Side-chain replacements in a minibinder against a LysR protein

The target is a LysR substrate-binding domain-containing protein from Gammaproteobacteria.

Target sequence: MSSIHPSRNELARKLEEVPLGLFAAPDYIERMGMPSSLAELKTHRCILFLIPSTGRALPWQLCEGGVDVDWMPEAALEVTDDPLGVVSLAESGLGICQAYDFIVAERIARGTLVEIMPETARAPARFFADLCPP

Starting binder, the first template: GKSLEEAIEEFVEDFLYFAKKRGLEPTKEEARKEIEEVLKEKFGDDEDRKEAFLQNIMQSEPMKKILRENVYLRVKEEKEKAQ

Predicted starting complex, target first:
């Protein structure tokens, strides 16, 4: 009865540990190349979410050299109203998006999106590679 | 597009239905307070990130369930303290 009973702290942790990543369609990558640095990312088409209530673009939360940065592309497609709209444009090959893993999981499984620059995306689970250095 | 207030209201209406089926009868204000505290704990005063996060959560039934369960336990604890 109470043997499987998530605590408030366990549920809060699940909401706190929600990975973000960078994603693009395979055919976009074939045309434009795979970026491997923030400098290269600046030359790519980035798809940003506009906050509906304010019209402000939401900066990407990235990790560079172990430091959290808010990063804003200079040349971007901007999407309002629907976070899935950002993902759909990326899936159509129009650019790179930042999205939560739970949003894109099926697209990753189907191969219509691929993850890019996984060490730069801010996601706790993606940085467990330092647990297996050899 | 949904503002943060509209996203919270949508979540609250979904949550009240969920909570009533499980025997907890929160008011809208009790539910709103607890979801606002969850968002504040995660994002502080960054209203834009709260709005984006909740909109993403509302697109995922598994994540909505996690949020509903978190808020349910918070409301339950607060009601028990008020006795």
């Amino acid at each position: 009865m109470s043997s499987i009973h998530p605590s408030r702290n366990e549920l809060a942790r699940k909401l706190e540990e929600v990975p973000l990543g960078l994603f693009a369609a395979p055919d976009y990558i074939e045309r434009m190349g795979m970026p491997s640095s923030l400098a290269e990312l600046k030359t790519h088409r980035c798809i940003l979410f506009l906050i509906p209530s304010t019209g402000r673009a939401l900066p990407w939360q990235l990790c560079e050299g172990g430091v959290d940065v808010d990063w804003m592309p200079e040349a971007a497609l901007e999407v309002t109203d629907d976070p899935l709209g950002v993902v759909s444009l990326a899936e159509s090959g129009l650019g790179i998006c930042q999205a939560y893993d739970f949003i894109v999981a099926e697209r990753i499984a189907r191969g219509t999106l691929v993850e890019i620059m996984p060490e730069t995306a801010r996601a706790p689970a993606r940085f467990f590679a330092d647990l297996c250095p050899p | 597009g949904k503002s943060l207030e509209e996203a919270i209201e949508e979540f609250v209406e979904d949550f009240l239905y969920f909570a009533k089926k499980r025997g907890l009868e929160p008011t809208k204000e009790e539910a709103r307070k607890e979801i606002e505290e969850v968002l504040k704990e995660k994002f502080g005063d960054d209203e834009d990130r709260k709005e984006a996060f909740l909109q993403n959560i509302m697109q995922s039934e598994p994540m909505k369930k996690i949020l509903r369960e978190n808020v349910y336990l918070r409301v339950k604890e607060e009601k028990e303290k008020a006795q």

All structures and binding outcomes here are computer predictions rather than measurements.

Q: How does the binder respond to S60H, in the loop after its third helix?

A: Predicted binding is about the same, so the template stays. Histidine lies against target Phe102 just as serine does. Nearby, binder Gln55 gains contact with target Pro52, while binder Glu51 loses it with target Ile51.

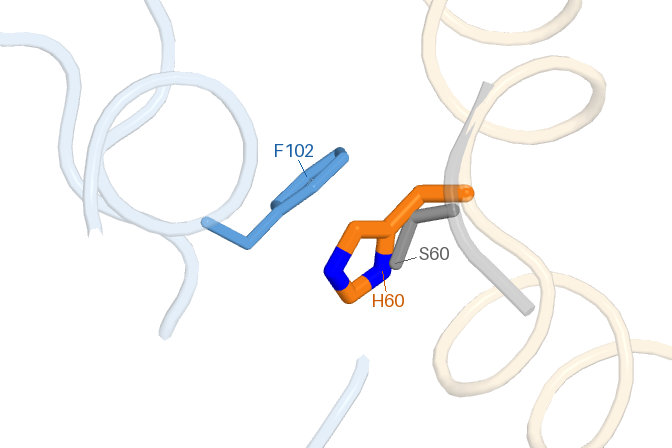
S60H beside target Phe102, with the old side chain gray, the new one orange and the target blue. Here and below, any dashes link polar atoms that lie close in one sampled model; the description keeps to bonds found in a majority of the models.

Q: What follows from I57M in helix 3 together with E77K in helix 4?

A: The mutant is predicted to bind more weakly and is dropped. Methionine still meets target Phe102, but lysine gives up the glutamate's salt bridge to target Arg8. Binder Lys42 also loses a hydrogen bond to the backbone of target Glu16. The charge reversal is a plausible cause, though it is not tested alone.

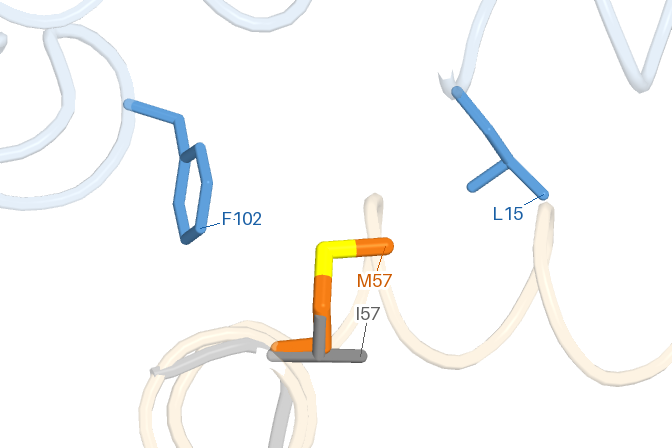
I57M with target Leu15 and Phe102.

Q: What about A7L in helix 1, A31I in helix 2, and R49K and Q59S in helix 3?

A: Predicted binding holds level, and none is kept. Binder positions 7 and 31 lie outside the interface. Lys49 retains arginine's salt bridge to target Asp70, but not its hydrogen bonds to target Pro59 and Gln61, suggesting that the charge matters more. Binder Ser59 no longer reaches target Leu84, although new contacts elsewhere may compensate.

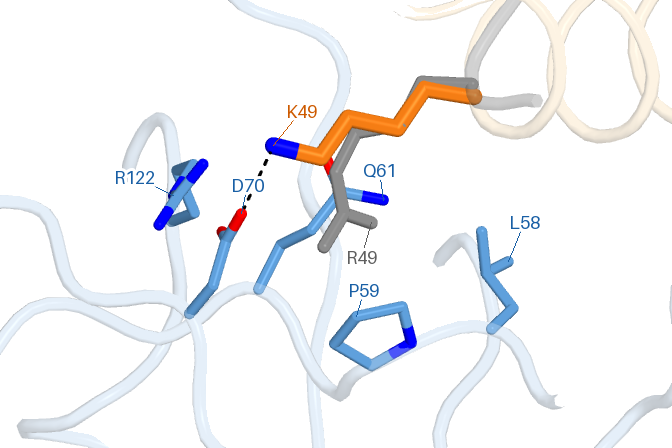
R49K among target Leu58, Pro59, Gln61, Asp70 and Arg122.

Q: How does a mutant with R22N in helix 1 and A52F in helix 3 fare?

A: It is predicted to bind more tightly and becomes the template. Binder Ala52 reaches only target Phe49, whereas phenylalanine also meets Leu58 and Tyr100. Covering this hydrophobic patch with a ring probably explains the gain, since binder position 22 has no lasting target contact, but the replacements are not tested apart.

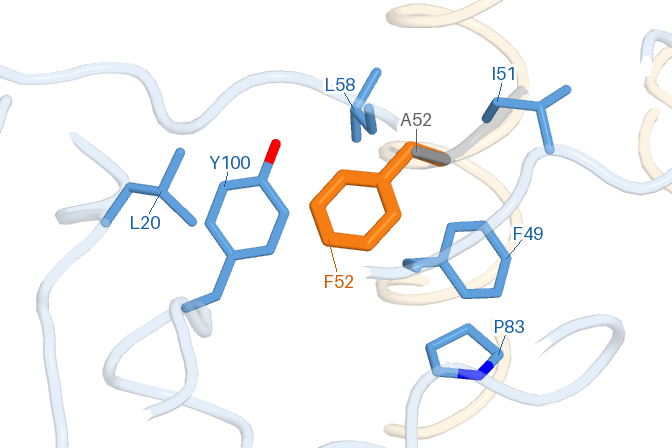
A52F with target residues including Phe49, Leu58 and Tyr100.

Q: What is the effect of F52V with N56A, both in helix 3?

A: The pair is predicted to diminish binding and is set aside. Valine keeps target Phe49 and Leu58 but falls short of Tyr100. Alanine keeps target Phe102 and Ile103 but loses Pro83 and Tyr100. Both smaller side chains cover less nonpolar surface, so either could be responsible.

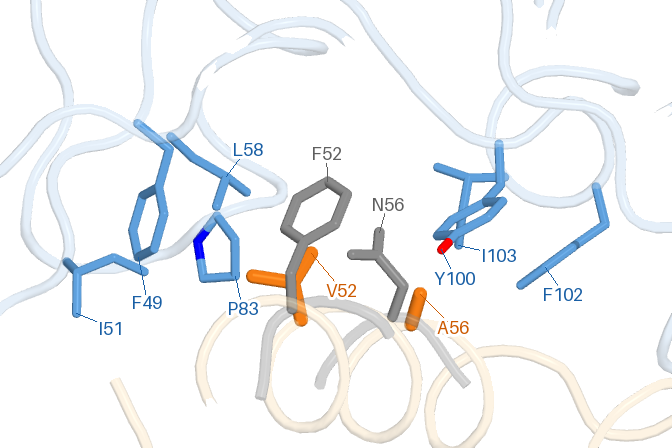
F52V and N56A near target Phe49, Leu58, Pro83, Tyr100 and Phe102.

Q: What does Y72F in helix 4 do?

A: It leaves predicted binding essentially unchanged and is not adopted. Neither ring makes lasting contact with the target, so removing the hydroxyl appears to cost the interface nothing.

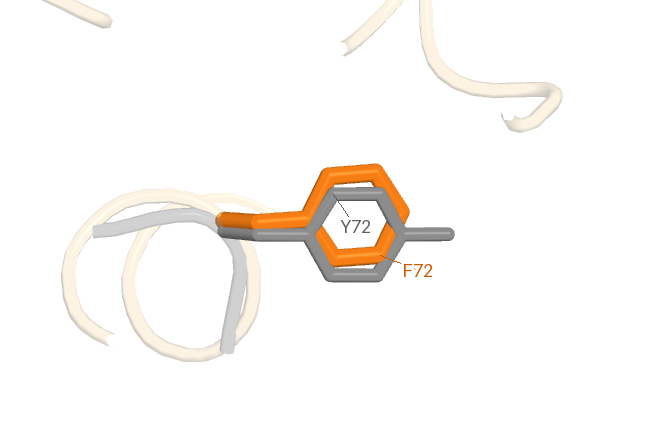
Y72F, with no target residue close enough to draw.

Q: What happens with F52Y in helix 3, S60D in the following loop, and M63L and I66L in helix 4?

A: This mutant is predicted to bind far more weakly, and the template stands. The contacts offer little explanation: on the target, tyrosine adds Pro83, the leucines add Val18 and Leu11, and aspartate still meets Phe102, although binder Glu69 leaves target Leu11. Placing a hydroxyl or a charge against nonpolar surface may be costly, but no single replacement can be blamed.

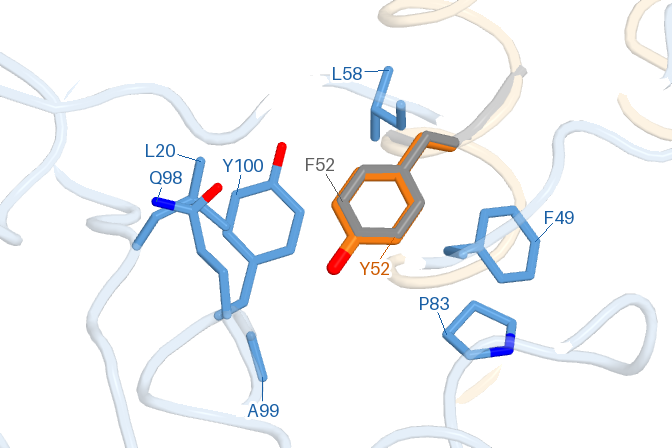
F52Y with target residues including Phe49, Leu58, Pro83 and Tyr100.

Q: How does D48N in helix 3 compare with the template?

A: The two are predicted to bind about equally, so binder Asp48 stays. Asparagine preserves the contact with target Ile51 but cannot form the salt bridge to target Arg56. That ion pair seems to contribute little, as is common where water competes for the charges.

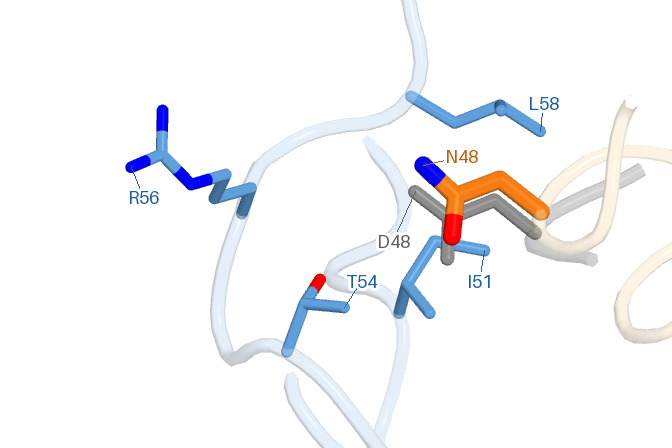
D48N with target Ile51, Thr54, Arg56 and Leu58.

Q: What comes of I57T in helix 3 plus R74Y in helix 4?

A: Weaker binding is predicted, and both are discarded. Threonine only grazes target Phe102, which isoleucine rests against. Tyrosine removes a positive charge from beside target Arg8, which might seem helpful, but it also loses contact with that residue. Reduced packing at either site may outweigh any relief from repulsion.

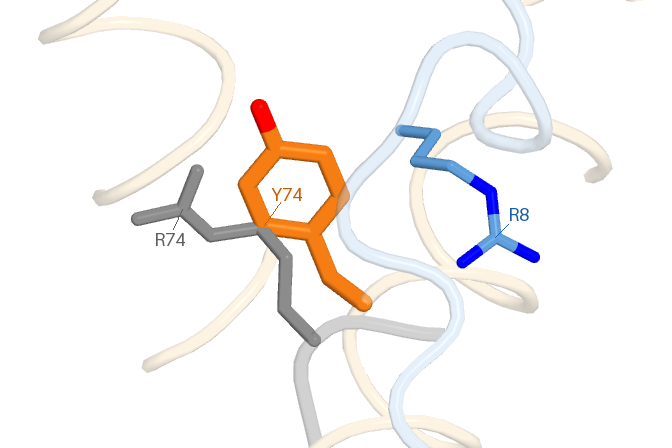
R74Y with target Arg8.

Q: And K42R in helix 2 with R74L in helix 4?

A: Together they are predicted to diminish binding, so neither is kept. Leucine stays against target Arg8 without the like charge. At binder position 42, arginine loses lysine's hydrogen bond to the backbone of target Leu15 and merely brushes the surface. That bond is a reasonable suspect, though R74L may contribute.

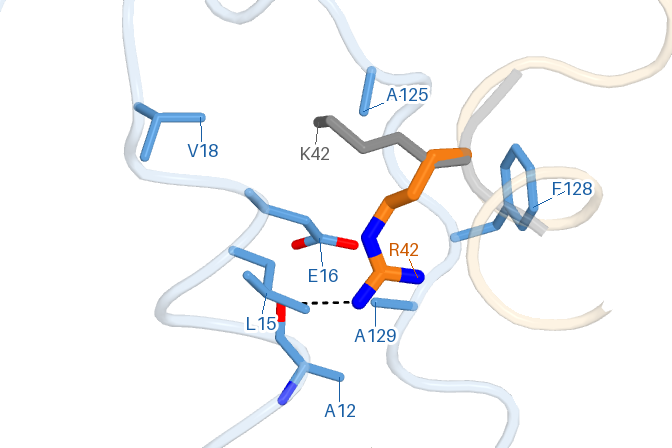
K42R with target residues including Leu15, Glu16, Ala125 and Phe128.

Q: What is the outcome of F53L in helix 3?

A: Predicted binding hardly moves, and the template keeps Phe53. Leucine meets target Tyr100 as the ring does, suggesting that a sizeable hydrophobic side chain is enough here. Binder Ile57 loses contact with target Phe102 at no evident cost.

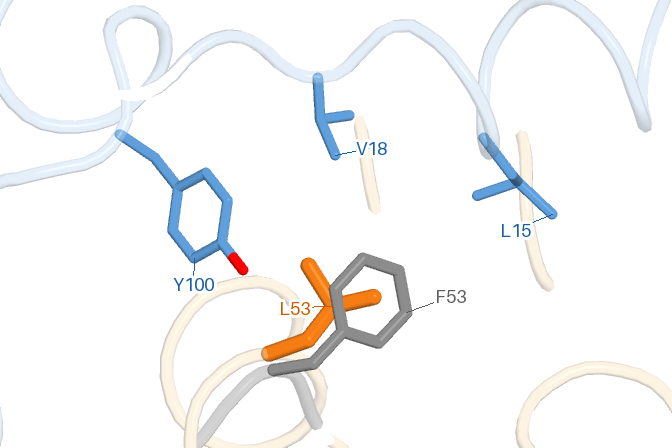
F53L with target Leu15, Val18 and Tyr100.

Q: How does the binder take N56Y in helix 3?

A: It is predicted to bind much more weakly, so Asn56 stays in the template. Tyrosine touches the same target residues, Pro83, Tyr100, Phe102 and Ile103, and even adds a hydrogen bond to the Pro83 backbone. The contacts alone therefore do not explain the drop. Perhaps this enclosed site cannot hold a large ring without strain.

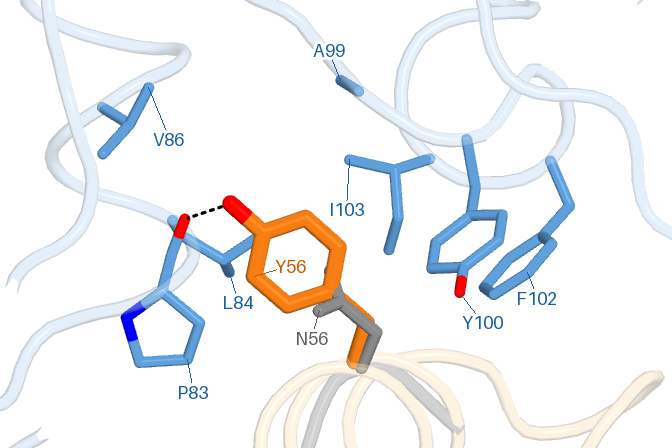
N56Y with target residues including Pro83, Tyr100, Phe102 and Ile103.

Q: What results from F53V in helix 3 and I66L in helix 4?

A: The mutant is predicted to bind more weakly and goes no further. Valine scarcely reaches target Tyr100, and leucine trades target Leu15 for Leu11. Binder Lys42 also loses its hydrogen bond to target Leu15. Valine may be too short where leucine suffices, but I66L appears in an earlier mutant with weaker predicted binding too, so the cause remains open.

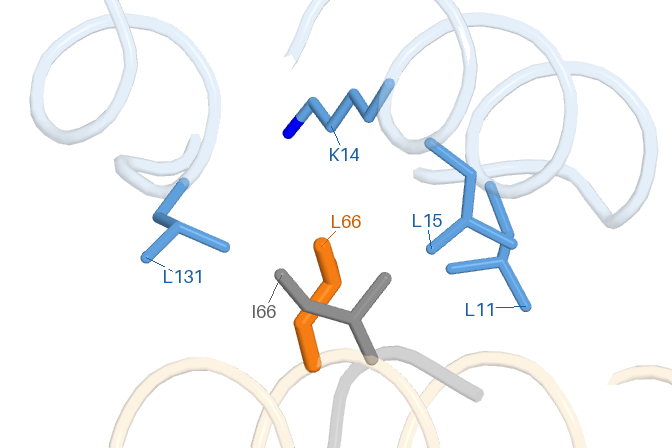
I66L with target Leu11, Lys14, Leu15 and Leu131.

Q: What does K42E in helix 2 do?

A: This replacement is predicted to diminish binding and is rejected. Glutamate cannot donate lysine's hydrogen bond to the backbone of target Leu15 and lies against target Phe127 instead. The binder shifts, and its helix 4 loses contacts with target Leu15 and Arg8. Lysine may thus help hold the binder in position.

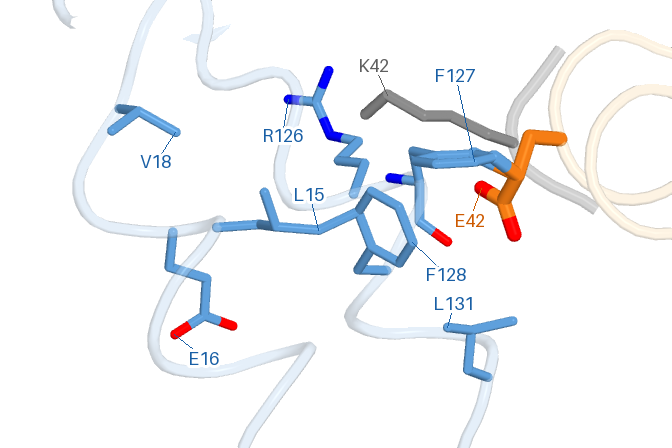
K42E with target residues including Leu15, Glu16 and Phe127.

Q: How does R49I in helix 3 fare?

A: Far weaker binding is predicted, and the template is unchanged. Isoleucine still touches target Leu58 but forfeits the salt bridge to Asp70, the hydrogen bond to the Pro59 backbone and the contact with Gln61. Since lysine is tolerated here in an earlier mutant, a long, positively charged side chain appears to be what counts.

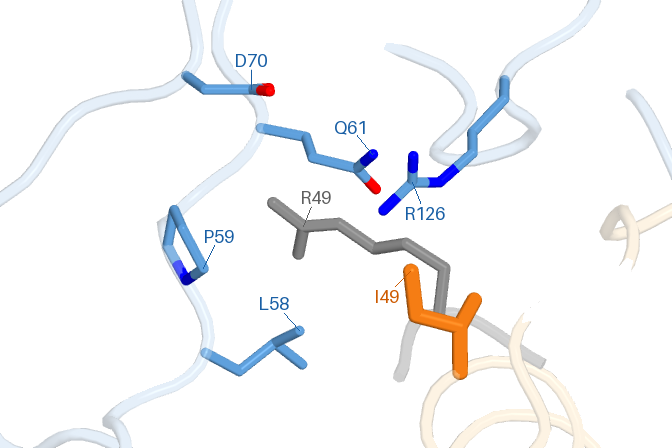
R49I with target Leu58, Pro59, Gln61, Asp70 and Arg126.

Q: What follows from S3T, in the binder's N-terminal loop?

A: It is predicted to boost binding and enters the template. Serine has no lasting target contact, whereas threonine rests against target Ser53. Its extra methyl group probably supplies some packing while the hydroxyl is retained.

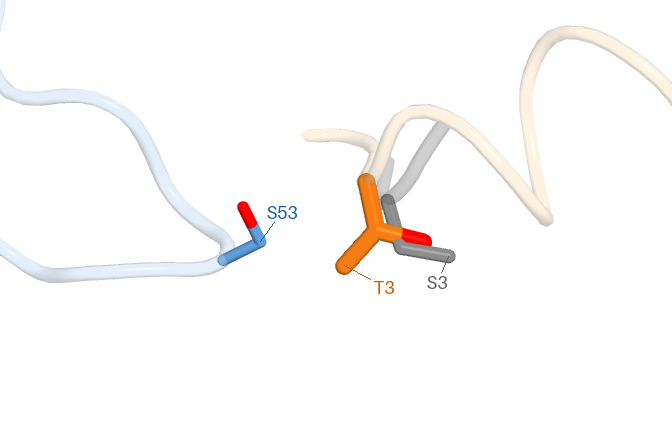
S3T with target Ser53.

Q: What about I57V in helix 3, S60A in the following loop, and M63E and L73K in helix 4?

A: This combination is predicted to bind more weakly and is left behind. Valine nearly loses target Phe102, while alanine and glutamate still meet it. Lysine only skims target Arg8, and helix 4 sheds contacts with target Leu11, Lys14 and Leu15. A carboxylate beside a nonpolar ring, lysine beside arginine, or looser packing could each be responsible.

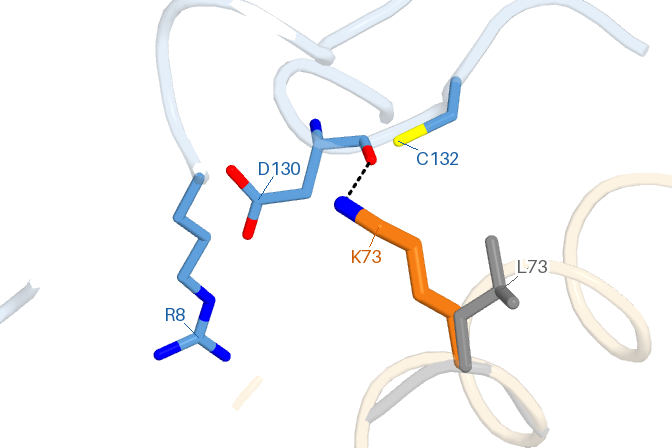
L73K with target Arg8, Asp130 and Cys132, the old binder laid onto the new pose.

Q: What happens with E41K in helix 2 and R49K, Q55L and N56S in helix 3?

A: The mutant is predicted to bind more tightly, and all four replacements are kept. Binder Lys41 gains contact with the oppositely charged target Glu16, and Lys49 preserves the salt bridge to target Asp70. Leucine extends glutamine's contact with target Pro83 to Phe49 and Pro52, while serine keeps all of asparagine's partners. Wider hydrophobic coverage and better charge matching are plausible reasons, but their shares cannot be separated.

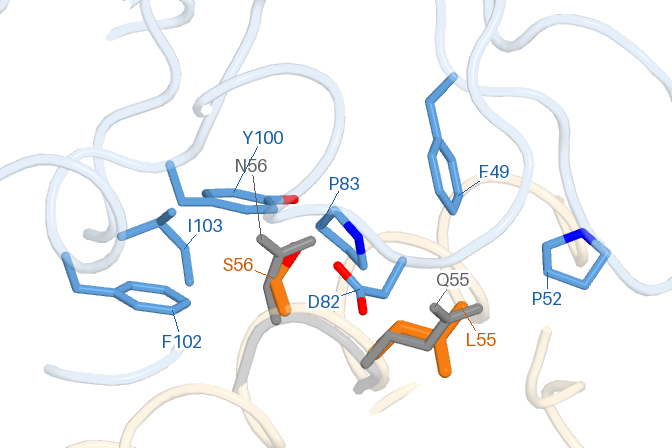
N56S and Q55L near target Phe49, Pro52, Pro83, Tyr100 and Phe102.

This last mutant is the best design overall and is predicted to bind far more tightly than the starting binder. It carries S3T, R22N, E41K, R49K, A52F, Q55L and N56S.

Final sequence: GKTLEEAIEEFVEDFLYFAKKNGLEPTKEEARKEIEEVLKKKFGDDEDKKEFFLLSIMQSEPMKKILRENVYLRVKEEKEKAQ

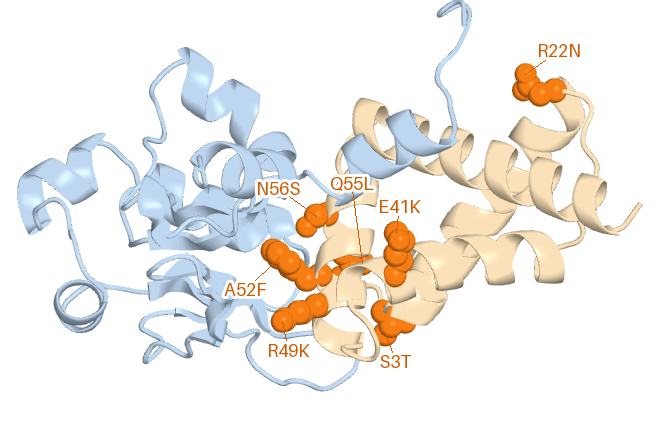
The final complex, with the target pale blue, the binder pale orange and side chains that differ from the start as orange spheres.

The predictions favor a binder whose helix 3 covers the target's hydrophobic patch around Phe49, Leu58, Pro83 and Tyr100. That means phenylalanine at binder position 52, phenylalanine or leucine at 53, probably leucine at 55, and a compact polar residue such as serine or asparagine at 56. Position 49 calls for arginine or lysine to pair with target Asp70, whereas the charge at 48 appears dispensable.

Around this core, they favor binder Thr3 and Lys42, and possibly Lys41. Evidence from combined replacements also supports leaving helix 4 as it is, with Met63 against target Phe102, Ile66 against target Leu15, and Leu73, Arg74 and Glu77 around target Arg8.

The clearest things to avoid in the binder are a bulky ring at 56, a short hydrophobic residue at 49 and a negative charge at 42. Less certainly, the predictions disfavor valine at 52 or 53, tyrosine at 52, replacing Ile57, and acidic side chains against target Phe102.